Student: The target is an acyl carrier protein from Actinomycetes. Where does the antibody Fv meet it?

Target: MAYSEKEILDGLAEIIDEIAGVPAAEVTPEKSFVDDLDIDSLSMVEIAVAAQDKFGVEIPDDQLKDLKTVQDVINYIQK

Starting design: VH: QVQLVQSGSELKKPGASVKVSCKASGYTFTRYPMHWVRQAPGQGLEWMGWINADTGEPTYADDFKGRFVFSLDTSVSTAYLQISSLKAEDTAVYYCAREGIFYDALKYWGQGTLVTVSS VL: DIVMTQSPLSLPVTPGEPASISCKSSQSLLKSDSGKNQLAWYLQKPGQSPQLLIYWGSKRLSGVPDRFSGSGSGTDFTLKISRVEAEDVGVYYCKQNYGLPAFGQGTKLEIK

Structure prediction before any mutation:
């Protein structure tokens, strides 16, 4: 089932809050995982695994490092 | 942020009906089932069942097959619990609850709705 | 049906002391396909809705103090509080999600 941008954003916000403790309201598309949300590399791996399971996508490690912002992940999931 | 806001308390006579609402916000309502949990005064939590928010198909625990009906209005992201032919033993707080995003445990809870049935 | 048995049902504790609550199921709660125990722990503080503490038997929910820990697998599960604080009073429930969900009877933790 295809996901809208809003559904992906809402799901990512919930995942990031659960795994990294960043309040879901702070997770907006323009935010950088490292610079804005202060998410470390171990948390980012866990977030990617949860996102893969939730949205039915694969995010290989070599592509994960190129996804800098929340919008980058949204775009990746929708491709 | 996920929120579940329930309707206010109800005082009813035996034989009446009640409809408790649970308005969801902060997520896509149809993507997650809604659970209902009962707690009679001074008693523990009882899982009543859940409703698939996409299909509208309910599943009831055995003790709640009959007078208890789950329903939805997806246009307003609201789940309902209807109890018909109310009995005194239906006096309880009724909670709606939603699972976490990647696990089945109930992370989000409504504030509860007290239904009092007395003659 | 999966029977969930909690013990003790009442647990008076001196502040600063540890507490331990047992939950046993009549069958294994370990889902072989995921490797996850379908067991969660909840706290209901006086006058409040239940709140999730631990899922998958041992995974602490974000924001839950690390003095709470869950352990066990299969049929035997334990919730431990390393040093009980006044805010920890309430009723603790385990709940299985392996089959049709069911709660344990609850354990009332209170300060003595």
């Amino acid at each position: 089932m295809a996901y809208s941008e809003k559904e992906i954003l809402d799901g990512l916000a919930e995942i990031i809050d659960e795994i990294a403790g960043v309040p879901a309201a702070e997770v907006t598309p323009e935010k950088s995982f490292v610079d804005d949300l202060d998410i470390d590399s171990l948390s980012m791996v866990e977030i990617a695994v949860a996102a893969q399971d939730k949205f039915g996508v694969e995010i290989p490690d070599d592509q994960l490092k190129d996804l800098k912002t929340v919008q980058d992940v949204i775009n990746y999931i929708q491709k | 942020q996920v929120q579940l806001v329930q309707s206010g308390s109800e005082l009813k006579k035996p034989g009446a009906s009640v409809k408790v609402s649970c308005k969801a916000s902060g997520y896509t309502f149809t993507r997650y089932p809604m659970h209902w949990v009962r707690q009679a005064p001074g008693q523990g939590l009882e899982w009543m069942g859940w409703i698939n928010a996409d299909t509208g198909e309910p599943t009831y625990a055995d003790d709640f097959k009959g007078r208890f009906v789950f329903s939805l209005d997806t246009s307003v992201s609201t789940a309902y619990l209807q109890i018909s032919s109310l009995k005194a033993e239906d006096t309880a707080v009724y909670y709606c609850a939603r699972e976490g995003i990647f696990y089945d445990a109930l992370k989000y809870w409504g504030q509860g709705t007290l239904v009092t049935v007395s003659s | 049906d999966i029977v969930m048995t909690q013990s003790p049902l009442s647990l008076p504790v001196t502040p600063g002391e540890p507490a331990s609550i047992s939950c046993k199921s009549s069958q294994s709660l370990l889902k072989s396909d995921s490797g996850k125990n379908q067991l969660a722990w909840y706290l209901q503080k006086p006058g409040q809705s239940p709140q999730l503490l631990i899922y998958w038997g041992s995974k602490r929910l974000s924001g839950v103090p690390d003095r709470f820990s869950g352990s066990g697998s299969g049929t035997d599960f334990t919730l431990k509080i390393s040093r009980v604080e006044a805010e920890d009073v309430g009723v603790y429930y385990c709940k299985q999600n392996y089959g049709l969900p069911a709660f344990g009877q609850g354990t009332k933790l209170e300060i003595k």

Tutor: On a mostly helical surface, where acidic residues such as Glu7, Glu14 and Glu18 lie alongside Ile15, Ile19, Ala50 and Lys54. Numbering runs sequentially along each chain, without an antibody scheme. All structures and binding outcomes here are computed predictions, not measurements.

Student: What does heavy-chain Arg98His/Tyr108His do?

Tutor: Both original residues hold target Glu14, Arg98 by a salt bridge and Tyr108 by hydrogen bonding and packing. Predicted binding is sharply reduced, and the mutant has no reliable placement. Histidine is shorter and mostly neutral, so it probably serves this carboxylate poorly.

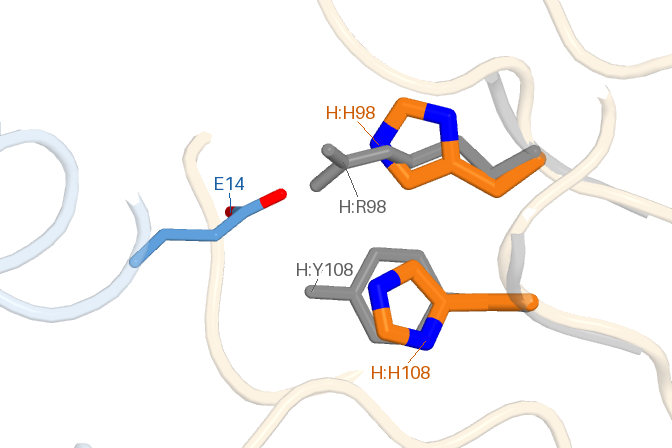
Heavy-chain Arg98His/Tyr108His is overlaid on the earlier pose by target Glu14, with old side chains gray, new ones orange and target residues blue. Dashes in these pictures mark polar contacts in a single prediction; the text counts only contacts that most of the models share.

Student: And heavy-chain Thr28Val/Tyr108Leu?

Tutor: Thr28 rests against target Glu7, while Tyr108 bonds to Glu14. Again predicted binding is greatly reduced, with no trustworthy structure. Both substitutions remove a hydroxyl beside an acid; the tyrosine's may matter more, but the pair cannot establish that.

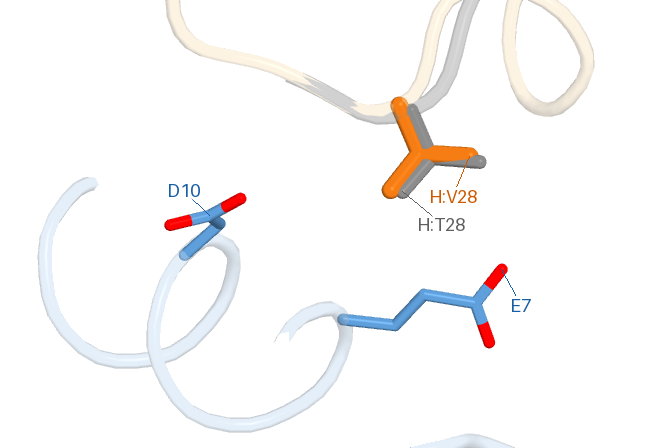
Heavy-chain Thr28Val is overlaid on the earlier pose near target Glu7 and Asp10.

Student: What about heavy-chain Arg31Asn/Tyr103Arg?

Tutor: Arg31 pairs with target Glu7, touches Tyr3 and hydrogen-bonds to the Ala2 backbone. Tyr103 lies against target Glu18 and hydrogen-bonds to it. This mutant reduces predicted binding. Its contacts are uncertain, but an arginine near Glu18 apparently fails to make up for what is removed.

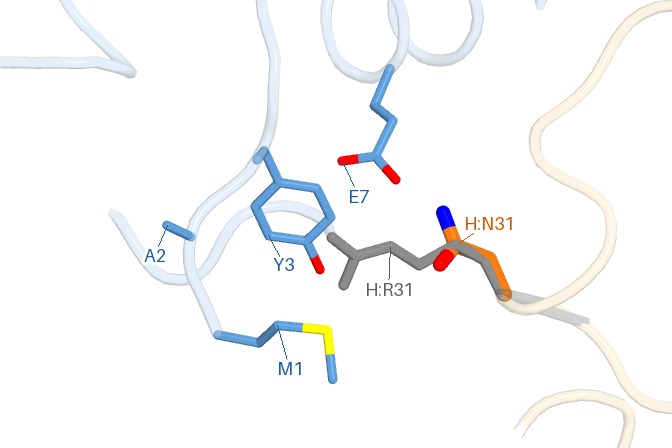
Heavy-chain Arg31Asn is superimposed on the earlier pose beside target Met1, Ala2, Tyr3 and Glu7.

Student: How does heavy-chain Ile101Phe/Lys107Arg fare?

Tutor: Ile101 nestles among target Gly11, Glu14, Ile15 and Lys54, its backbone bonding to Glu14. Lys107 forms a salt bridge with target Glu18. Predicted binding is reduced, and the pose is doubtful. Since the charge is preserved, the shape of either larger side chain may be responsible.

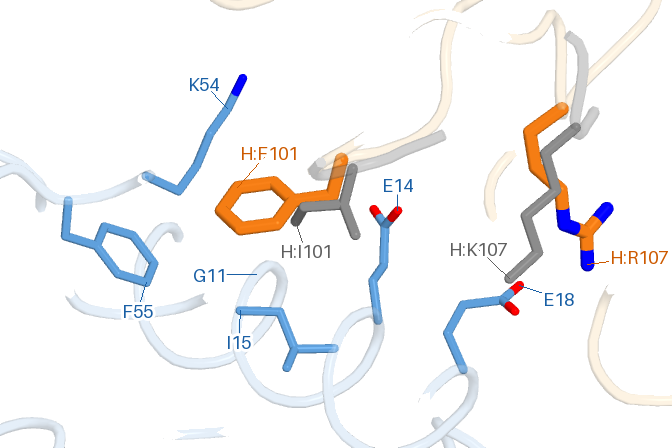
Heavy-chain Ile101Phe/Lys107Arg appears with target Gly11, Glu14, Ile15, Glu18, Lys54 and Phe55.

Student: And heavy-chain Ile101Trp/Tyr108Asn?

Tutor: Ile101 and Tyr108 both touch target Glu14, with the isoleucine also over Gly11. There is a large reduction in predicted binding, without a dependable pose. Tryptophan may crowd the helix, and asparagine may fall short of Glu14.

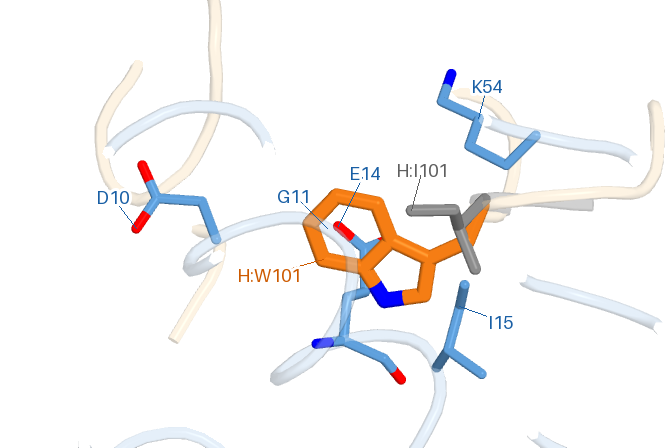
Heavy-chain Ile101Trp is overlaid on the earlier pose among target Asp10, Gly11, Glu14, Ile15 and Lys54.

Student: What happens with heavy-chain Ile101Val/Phe102Arg?

Tutor: Both original residues touch target Ile15, and Phe102 also covers Glu18, Ile19 and Ala50. Predicted binding is strongly reduced. No clear arrangement emerges, but arginine would bring charge onto a largely nonpolar patch, while valine would fill less space.

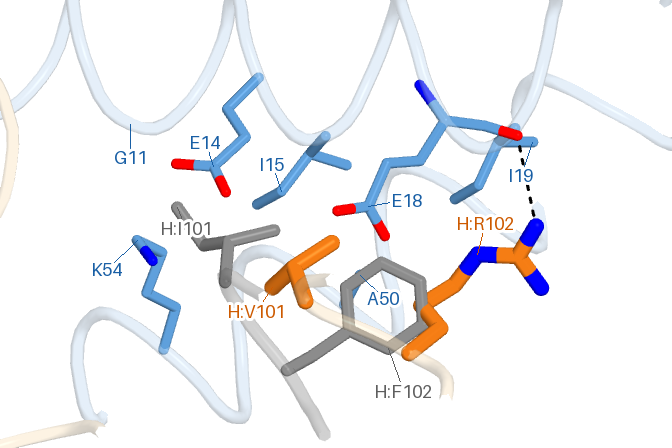
Heavy-chain Ile101Val/Phe102Arg is shown with target Gly11, Glu14, Ile15, Glu18, Ile19, Ala50 and Lys54.

Student: And heavy-chain Arg98Ala/Ile101Tyr?

Tutor: Arg98 supplies the salt bridge to target Glu14, and Ile101 packs against that same helix. The pair leaves predicted binding much reduced and the placement unresolved. Alanine cannot pair with the acid, and tyrosine may be too bulky, so either could contribute.

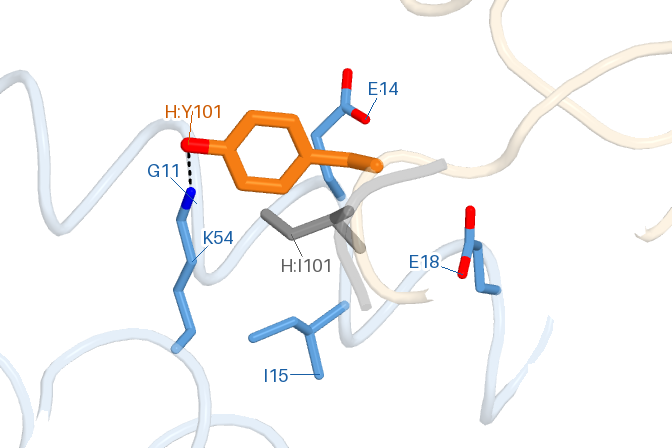
Heavy-chain Ile101Tyr appears among target Gly11, Glu14, Ile15, Glu18 and Lys54.

Student: What does heavy-chain Arg31Asp do alone?

Tutor: It reverses the charge of the residue touching target Ala2, Tyr3 and Glu7. Predicted binding is improved, so this replaces the starting design as the running best. Asp31 takes a different partner, forming a salt bridge with target Lys54. Heavy-chain Ile101 gains contact with target Glu18 but leaves Gly11 and Lys54, and heavy-chain Thr28 eases away from Glu7. The new pairing seems to be worth more than the contacts surrendered.

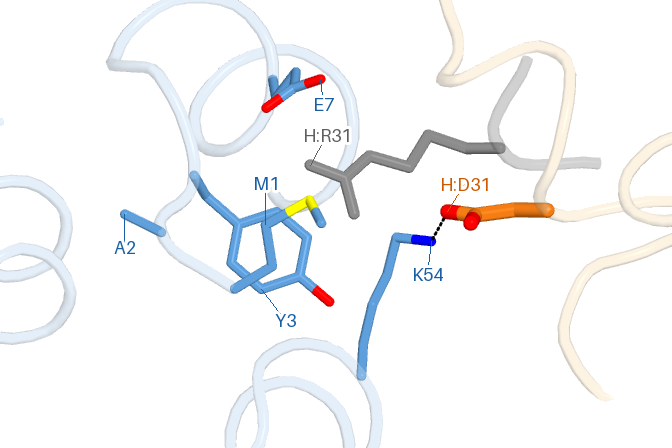
Heavy-chain Arg31Asp is shown with target Met1, Ala2, Tyr3, Glu7 and Lys54.

Student: From there, what about heavy-chain Asp31Gln/Tyr108Gly?

Tutor: Asp31 pairs with target Lys54, and Tyr108 still holds Glu14. Predicted binding is severely reduced, with no credible pose. Glutamine lacks the charge and glycine lacks a side chain, which probably weakens both attachments.

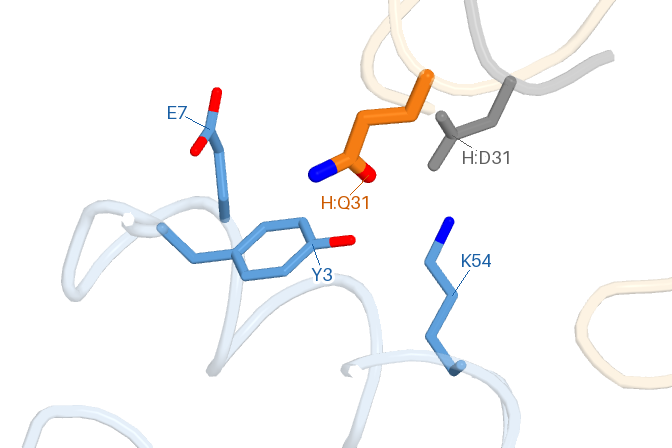
Heavy-chain Asp31Gln appears beside target Tyr3, Glu7 and Lys54.

Student: And heavy-chain Thr28Lys/Pro33Lys?

Tutor: Thr28 now only grazes target Glu7, and Pro33 has no lasting target contact. The mutant improves predicted binding, and both substitutions are kept. Lys28 lies along target Tyr3 and Glu7 and hydrogen-bonds to the Ala2 backbone. Heavy-chain Asp31 adds packing and a hydrogen bond with Tyr3, and heavy-chain Gln1 meets target Ala25. The reach of Lys28 is a plausible explanation, although Lys33, which makes no consistent contact, could help indirectly.

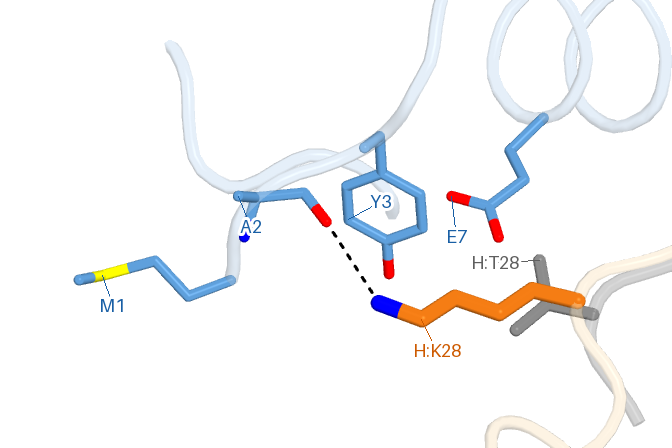
Heavy-chain Thr28Lys is drawn with target Met1, Ala2, Tyr3 and Glu7.

Student: How about heavy-chain Gly26Ser/Asp31Asn?

Tutor: Gly26 just brushes target Asp10, while Asp31 engages Tyr3 and Lys54. Predicted binding is greatly reduced, and the new contacts cannot be trusted. Asparagine resembles aspartate in shape but cannot form a salt bridge, suggesting that charge matters. Replacing glycine might also strain the loop.

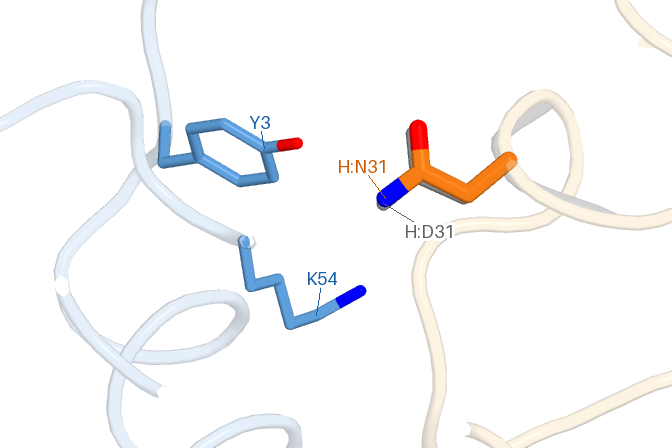
Heavy-chain Asp31Asn is overlaid on the earlier pose by target Tyr3 and Lys54.

Student: What of heavy-chain Lys28Thr/Asp31Arg?

Tutor: That restores the starting residues where Lys28 meets target Ala2, Tyr3 and Glu7, and Asp31 meets Tyr3 and Lys54. A steep reduction in predicted binding follows, with no settled pose. Heavy-chain Lys33 remains, so it appears unable to sustain the gains by itself.

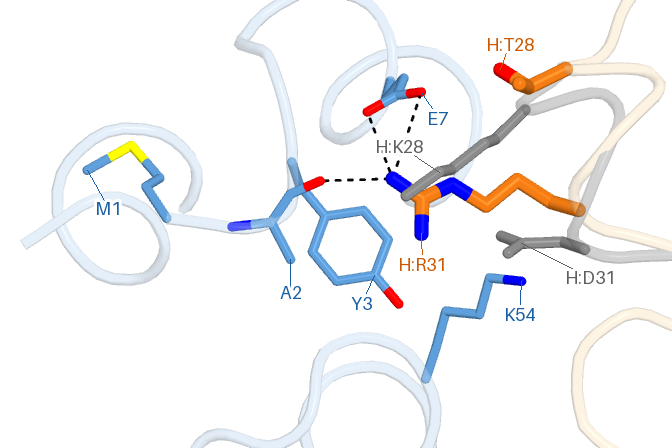
Heavy-chain Lys28Thr/Asp31Arg appears with target Met1, Ala2, Tyr3, Glu7 and Lys54.

Student: And heavy-chain Asp31Glu?

Tutor: This lengthens the acid touching target Tyr3 and Lys54. Predicted binding is essentially unchanged, and the running best keeps Asp31. Glutamate makes the same interactions, though heavy-chain Gln1 loses touch with target Ala25. Negative charge seems more important here than exact length.

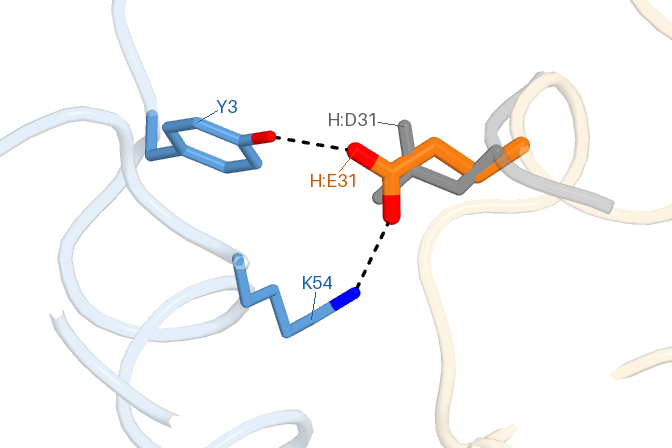
Heavy-chain Asp31Glu is shown beside target Tyr3 and Lys54.

Student: What about heavy-chain Tyr32Phe with light-chain Leu61Ala?

Tutor: Tyr32 hydrogen-bonds to target Lys54, and Leu61 by now scarcely reaches Glu18. Predicted binding is improved, and both join the running best. The new side chains only skim those same partners. Elsewhere, light-chain Ser62 gains hydrogen bonds to the side chain and backbone of target Asp17, and heavy-chain Ile101 regains Lys54 while leaving Glu18. The contact between heavy-chain Gln1 and target Ala25 goes. Smaller residues may let their neighbors settle differently, but the contacts give no clear explanation.

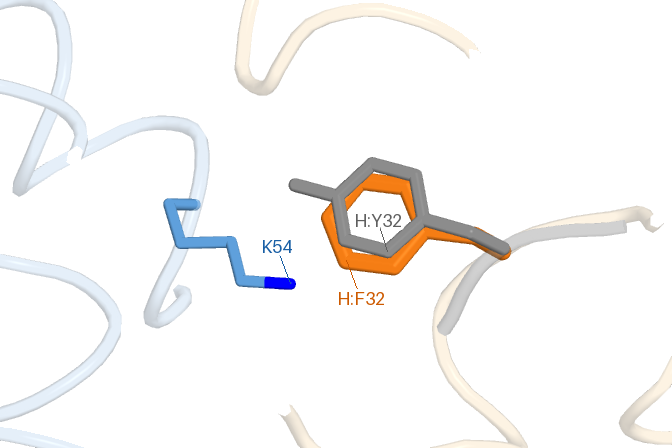
Heavy-chain Tyr32Phe is drawn with target Lys54.

Student: And heavy-chain Phe102Leu/Tyr103Leu?

Tutor: At this stage Phe102 rests on target Glu18 and Ile19, and Tyr103 touches and hydrogen-bonds to Glu18. Together the substitutions improve predicted binding and are carried forward. Leu102 covers target Ile15, Ile19 and Ala50, and Leu103 lies against Glu18. The heavy-chain backbone at 101, 102 and 103 now hydrogen-bonds to Glu18. Heavy-chain Lys107 adds a salt bridge to target Asp17, although light-chain Ser62 loses its backbone-mediated bonds with Asp17 and Glu18, and heavy-chain Val2 leaves Glu14. Replacing the rings probably lets the loop cradle the Glu18 carboxylate while staying nonpolar over the isoleucines.

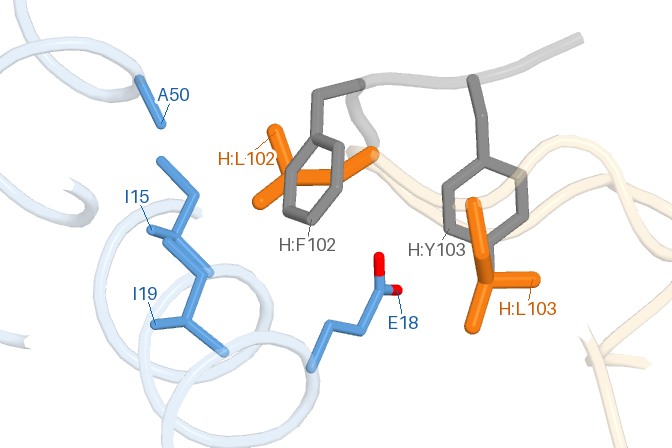
Heavy-chain Phe102Leu/Tyr103Leu appears with target Ile15, Glu18, Ile19 and Ala50.

Student: What does heavy-chain Gly26Asn/Arg98His do?

Tutor: Gly26 sits at the fringe of target Asp10, and Arg98 pairs with Glu14. Predicted binding is heavily reduced, leaving no reliable pose. Losing the salt bridge is a likely cause, consistent with the other Arg98 mutants, though the glycine may matter too.

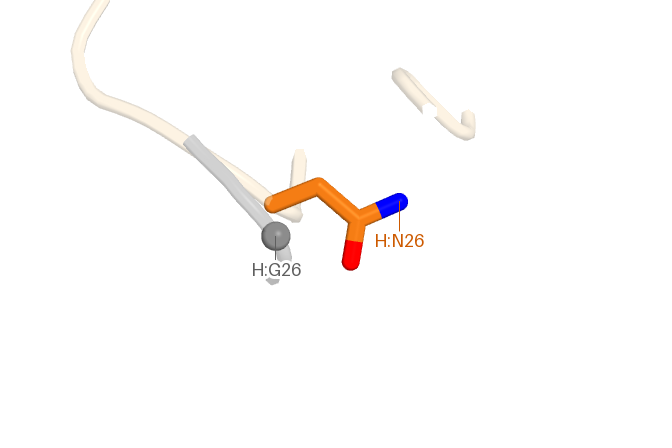
Heavy-chain Gly26Asn is shown with no target residue near enough to draw.

Student: Which design is best overall?

Tutor: The one carrying heavy-chain Thr28Lys/Arg31Asp/Tyr32Phe/Pro33Lys/Phe102Leu/Tyr103Leu and light-chain Leu61Ala. Its predicted binding is greatly improved over the start, and its interface is modelled with confidence.

Final design: VH: QVQLVQSGSELKKPGASVKVSCKASGYKFTDFKMHWVRQAPGQGLEWMGWINADTGEPTYADDFKGRFVFSLDTSVSTAYLQISSLKAEDTAVYYCAREGILLDALKYWGQGTLVTVSS VL: DIVMTQSPLSLPVTPGEPASISCKSSQSLLKSDSGKNQLAWYLQKPGQSPQLLIYWGSKRASGVPDRFSGSGSGTDFTLKISRVEAEDVGVYYCKQNYGLPAFGQGTKLEIK

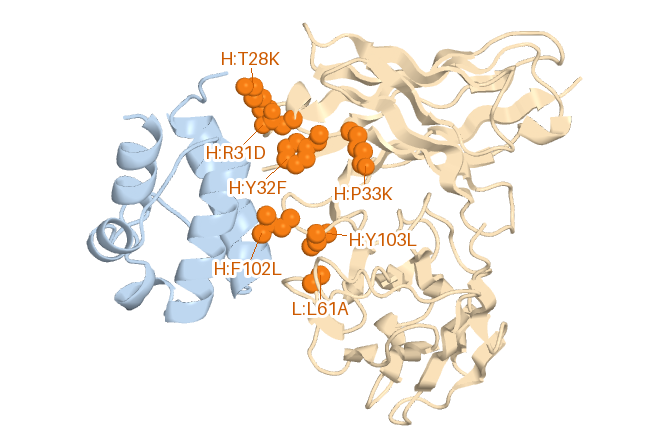
The whole final complex shows the target in pale blue and the binder in pale orange, with side chains that differ from the start as orange spheres.

Student: So what does this target want from a binder?

Tutor: The predictions favor aliphatic side chains at heavy-chain 101 to 103, covering the target's Ile15, Ile19 and Ala50 patch while their backbone bonds to Glu18. Around them, they favor positive charges and hydrogen-bond donors: heavy-chain Arg98 and Tyr108 for target Glu14, and heavy-chain Lys107 for Asp17 and Glu18. Light-chain Tyr55, Lys59 and Ser62 add hydrogen bonds along target Asp17 to Ile19. Despite the acidic surroundings, heavy-chain 31 does best as an acid facing target Lys54 and Tyr3, with a long heavy-chain Lys28 beside Tyr3 and Glu7.

They disfavor replacing heavy-chain Gly26, Arg98 or Tyr108, removing the acid at 31, or putting aromatic rings at 101 or arginine at 102. Most of those warnings come from paired substitutions, so each position's share remains an inference.